# Substitutions in a minibinder against a Mycobacteriales polyketide cyclase/dehydrase/lipid transport protein

Target sequence: MERLPYIDQYSRIVTADRERTWAALLRSMCRDPDDLRTAPAGFAVGEINPPRRLTFEGHHRFSRYALVFSLSEAESGRTALTAESRAEFPGVAGRVYRALVIGSGGHRVMVRRLLRRIATAAERSPA

Starting binder sequence: PLTVAGLRTPGGVRYLFRAFYRSVREAARRATGLAAVDEAHRRLRRHLSPDILEALDELFADPAFREFVLELMRQ

The site comprises a largely helical stretch of the target, from Val92 to Arg113, and the loop residues Arg61 and Phe62. It offers the 75-residue helical binder a mostly hydrophobic surface with several arginines. All structures and outcomes here are computed predictions, and none has been tested experimentally.

## L56W

In binder helix 4, Leu56 lightly contacts target Val96 and Leu100. Tryptophan at this position is predicted to impair binding relative to the starting design, the first incumbent. The mutant cannot be placed reliably on the target, perhaps because the indole needs more room than is available.

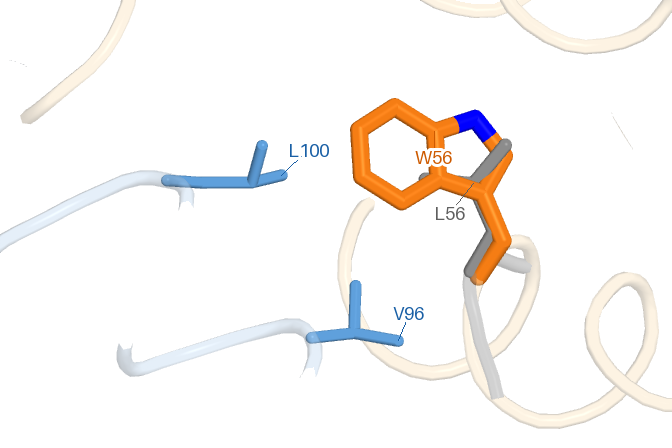
L56W laid onto the earlier design's pose beside target Val96 and Leu100, with the old side chain gray, the new one orange and target residues blue. Throughout, dashed lines are the polar contacts of just the one model drawn; the description keeps to bonds found in a majority of the models.

## L59Q

Glutamine replaces Leu59, a helix 4 residue resting against target Phe62, Val96 and Tyr97. Predicted affinity decreases, and no dependable binding mode emerges. A polar amide probably finds few hydrogen-bond partners in this hydrophobic cluster.

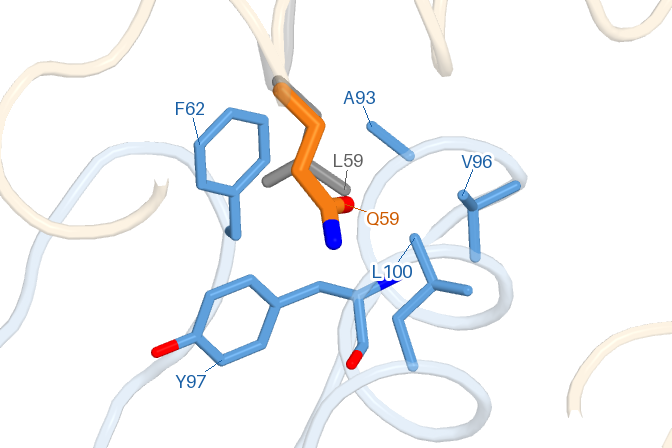
L59Q with target Phe62, Ala93, Val96, Tyr97 and Leu100.

## F65M

Phe65, in binder helix 5, contacts target Tyr97, Leu100 and Val101. Methionine is predicted to be tolerated, without enough gain to displace the incumbent. It keeps the Tyr97 and Leu100 contacts but loses Val101, and binder Gln75 loses its hydrogen bond to target Arg113. A flexible nonpolar chain apparently can stand in for the ring.

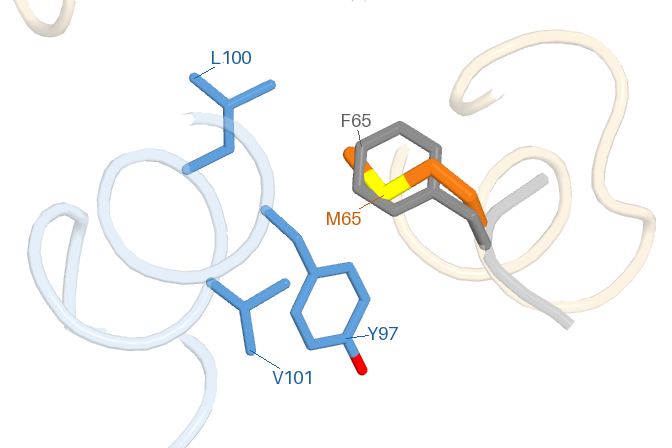
F65M beside target Tyr97, Leu100 and Val101.

## L16W

This substitution enlarges Leu16, which reaches from binder helix 2 to target Val96, Ala99 and Leu100. By the model, the mutant is less likely to bind. Its placement is uncertain, and crowding against the target helix is a plausible cause.

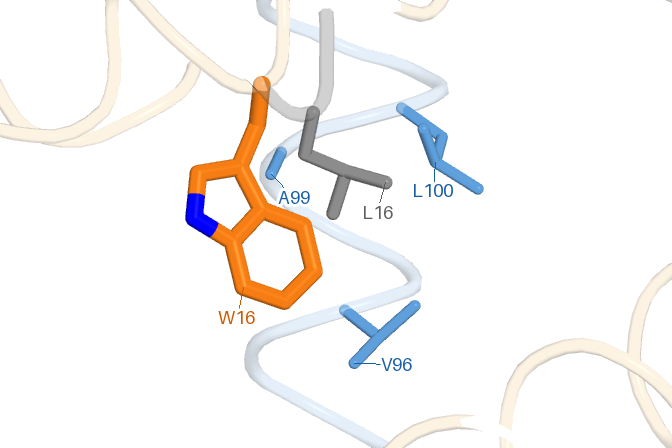
L16W with target Val96, Ala99 and Leu100.

## Y21R

Tyr21 of binder helix 2 has no consistent target contact. With arginine in its place, predicted affinity increases, and the mutant becomes the incumbent. Arg21 lies against target Ser104, while binder Leu44 gains contact with target Leu100. The long, flexible side chain may reach a polar part of the site that tyrosine cannot.

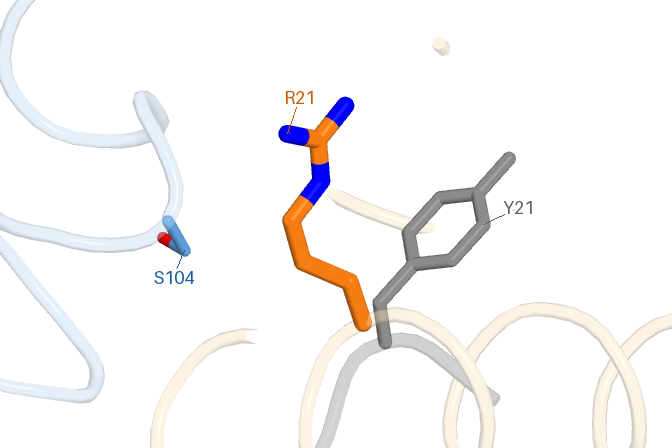
Y21R near target Ser104.

## A55I

Ala55, in binder helix 4, sits against target Val92 and Ala93. Isoleucine is predicted to improve binding greatly and is carried forward with Y21R. It retains both contacts and adds target Val96, although the contacts of binder Asp62 with target Phe62 and binder Phe65 with target Tyr97 disappear. The larger branched chain likely fills hydrophobic space that alanine leaves empty.

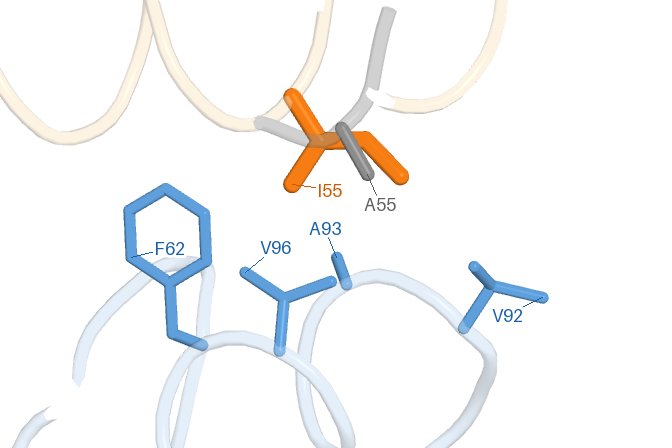
A55I with target Phe62, Val92, Ala93 and Val96.

## L16Y

On the Y21R+A55I incumbent, tyrosine replaces Leu16, the neighbour of target Val96, Ala99 and Leu100. The substitution is predicted to be severely damaging. Tyr16 hydrogen-bonds to the target Leu100 backbone and contacts Leu100, Gly103 and Ser104, leaving Val96 and Ala99. Binder Leu59 gains a contact, but Arg21, Leu44 and Glu71 lose packing. The hydrogen bond seems a poor exchange for leucine's fit, and neither aromatic tried here is favored.

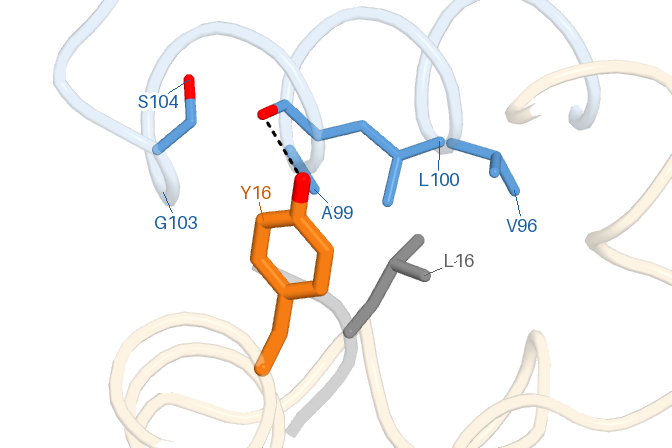
L16Y with target Val96, Ala99, Leu100, Gly103 and Ser104.

## R8D

Arg8 in binder helix 1 grazes the like-charged target Arg95, and aspartate reverses its charge. Predicted affinity decreases, even though Asp8 forms a salt bridge with Arg95. The contacts do not explain this result; aspartate's low helix propensity may contribute.

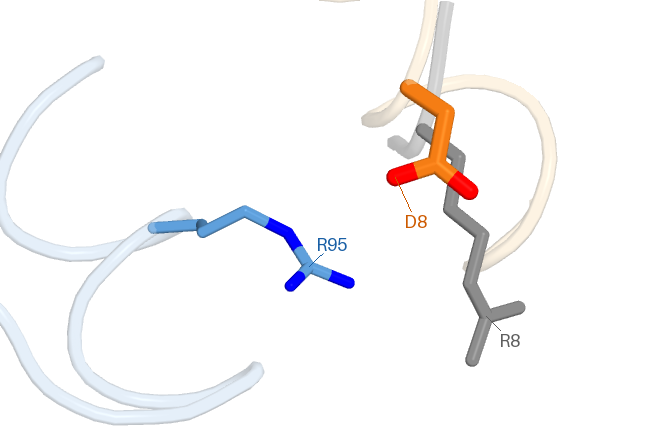
R8D beside target Arg95.

## I52N

Asparagine replaces Ile52, a binder helix 4 residue in marginal contact with target Val96. The model finds this mutant far less likely to bind and gives it no reliable orientation. Ile52 may support the binder's own hydrophobic packing, a role poorly suited to an amide.

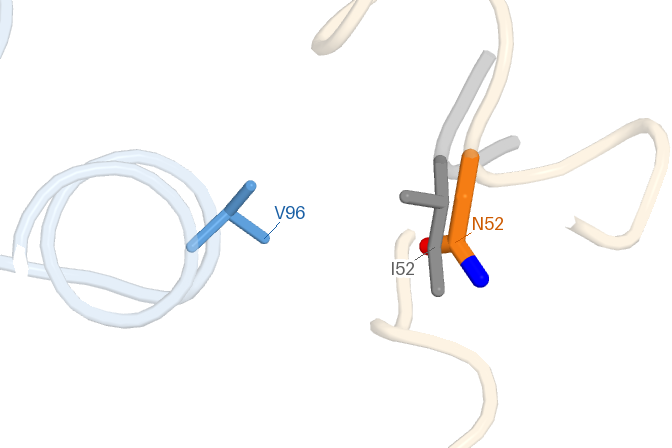
I52N near target Val96.

## L7E

Leu7 of binder helix 1 brushes target Val92, Arg95 and Val96. Glutamate here is predicted to impair binding severely, leaving no well-defined complex. The cost of placing a charge beside the valines probably outweighs any attraction to Arg95.

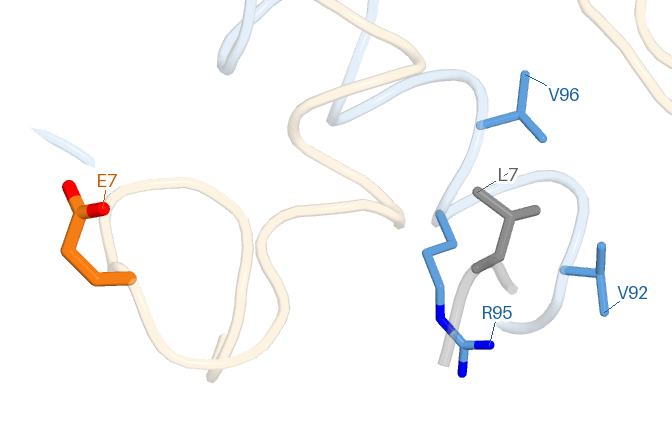
L7E laid onto the earlier design's pose, with target Val92, Arg95 and Val96.

## R8Y

Binder Arg8, only just touching target Arg95, is here changed to tyrosine. Predicted affinity decreases sharply. Tyr8 rests against Arg95 and binder Gln75 gains target Val109, so the contacts offer no explanation. Since aspartate also fares poorly, arginine may serve a role within the binder.

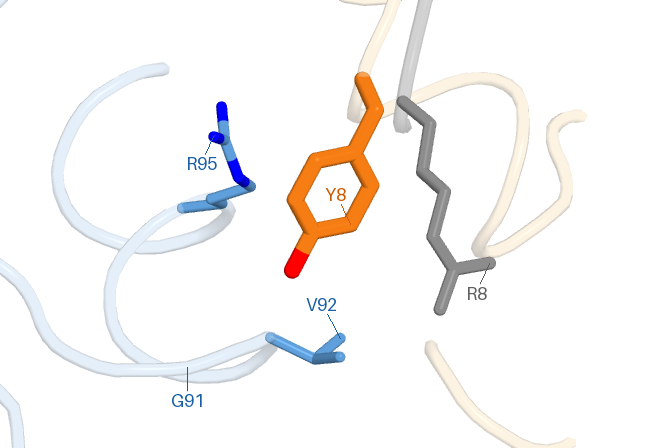
R8Y with target Gly91, Val92 and Arg95.

## L72F

Leu72, in binder helix 5, lies over target Gly106. Phenylalanine is predicted to be highly damaging. The ring contacts target Ser104 as well as Gly106, and binder Phe68 and Gln75 gain contacts, but Arg21 loses target Ser104 and Leu44 loses target Leu100. The added bulk may displace Arg21 and disturb the surrounding fit.

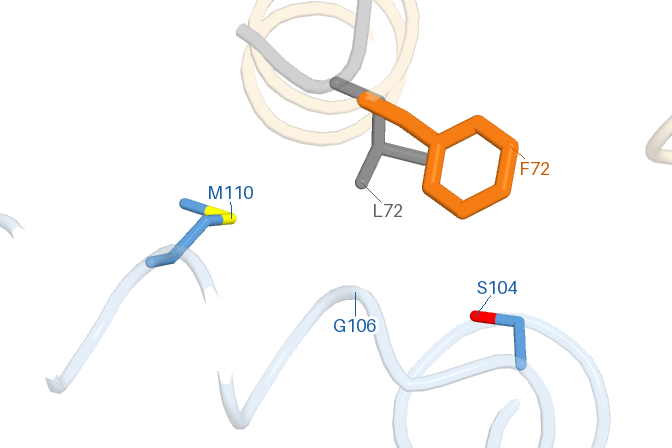
L72F with target Ser104, Gly106 and Met110.

## F20V

Valine replaces Phe20 of binder helix 2, which spans target Leu100 and Ser104. A large decrease in predicted affinity follows. Val20 reaches only Leu100, while binder Leu16 loses target Val96 and Leu44 loses target Leu100. The ring probably both covers the target and supports neighbouring side chains.

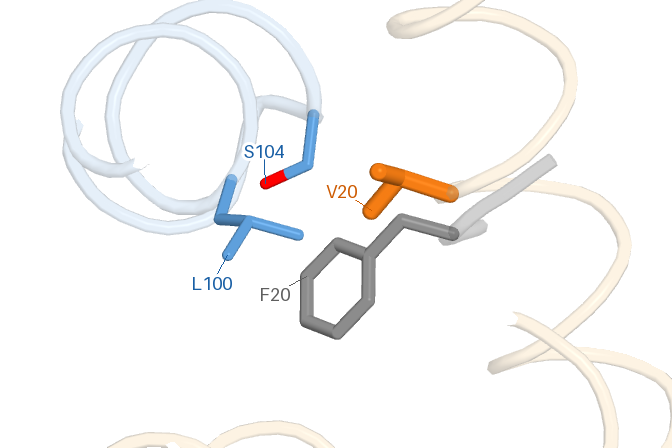
F20V beside target Leu100 and Ser104.

## E58D

Glu58, in binder helix 4, forms a salt bridge with target Arg61 and lies against Arg61 and Phe62. Shortening it to aspartate leaves predicted affinity essentially unchanged, and the incumbent stays. Asp58 makes only a backbone hydrogen bond with Arg61, suggesting that the salt bridge is dispensable.

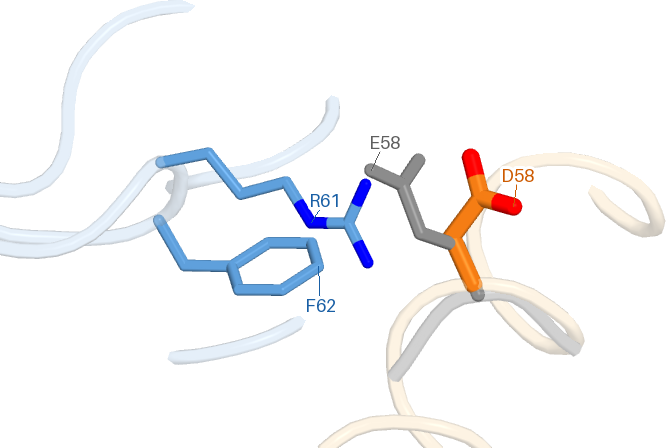
E58D with target Arg61 and Phe62.

## I55K

Lysine takes the place of binder Ile55, which contacts target Val92, Ala93 and Val96. This mutant is much less likely to bind, by the model. Lys55 keeps only Ala93, although binder Phe65 regains target Tyr97. Together with the alanine comparison, this suggests a need for nonpolar bulk against the valines.

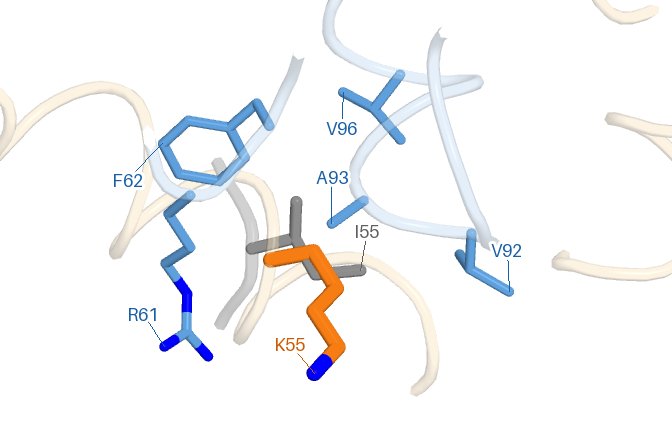
I55K with target Arg61, Phe62, Val92, Ala93 and Val96.

## L44R

Leu44 extends from binder helix 3 to target Leu100. Arginine is predicted to be very damaging, and the complex cannot be modelled with confidence. The substitution likely forces a charge into a hydrophobic region.

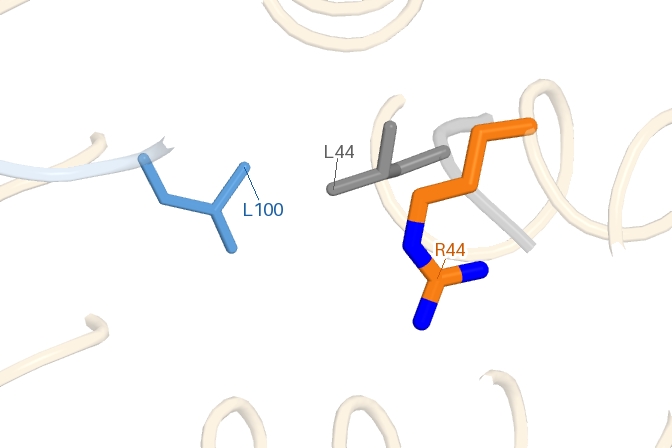
L44R near target Leu100.

## F17V

Phe17 of binder helix 2 covers target Ala99, Gly103 and Ser104. Valine is predicted to be advantageous, and this mutant becomes the incumbent. Val17 retains Ala99 and Gly103; elsewhere, binder Gln75 gains target Val109 and Leu44 loses target Leu100. A compact side chain may suit these small target residues and leave room for binder Arg21, which hydrogen-bonds to the Ser104 backbone in this complex.

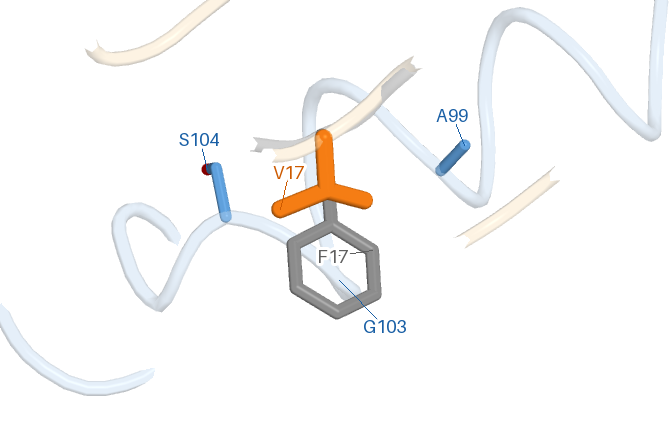
F17V with target Ala99, Gly103 and Ser104.

## F17V+Y21R+A55I

The best design overall has this sequence: PLTVAGLRTPGGVRYLVRAFRRSVREAARRATGLAAVDEAHRRLRRHLSPDILEILDELFADPAFREFVLELMRQ

It carries F17V+Y21R+A55I, is predicted to bind far better than the starting design, and has a confidently modelled interface.

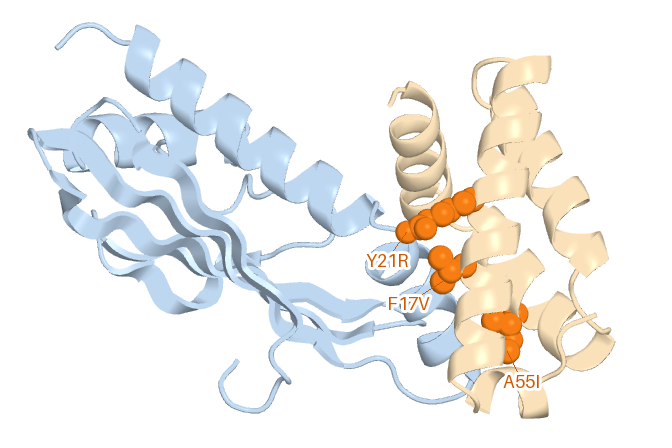
The whole final complex, with the target pale blue, the binder pale orange and the F17V+Y21R+A55I side chains as orange spheres.

The predictions favor closely fitted hydrophobic cover over the target from Val92 to Val101 and at Phe62. On the binder, this means leucine at 16 and 59, phenylalanine at 20 and isoleucine at 55, with phenylalanine or methionine at 65. Leu7, Leu44, Ile52 and Leu56 are also worth keeping despite their light or variable contacts. Near target Gly103 to Gly106, the preference is for compact valine at 17, leucine at 72 and arginine at 21 to reach Ser104.

Among the binder's other charged positions, 58 accepts either acidic residue, and 8 prefers arginine to aspartate or tyrosine. Binder Phe68 and Glu71 extend the interface to target Met110 and Arg113, but no substitution tests them. The predictions disfavor polar or charged residues at the hydrophobic positions, aromatic bulk at 16, 56 or 72, and shrinking Phe20 to valine. An added hydrogen bond or salt bridge does not by itself ensure higher predicted affinity.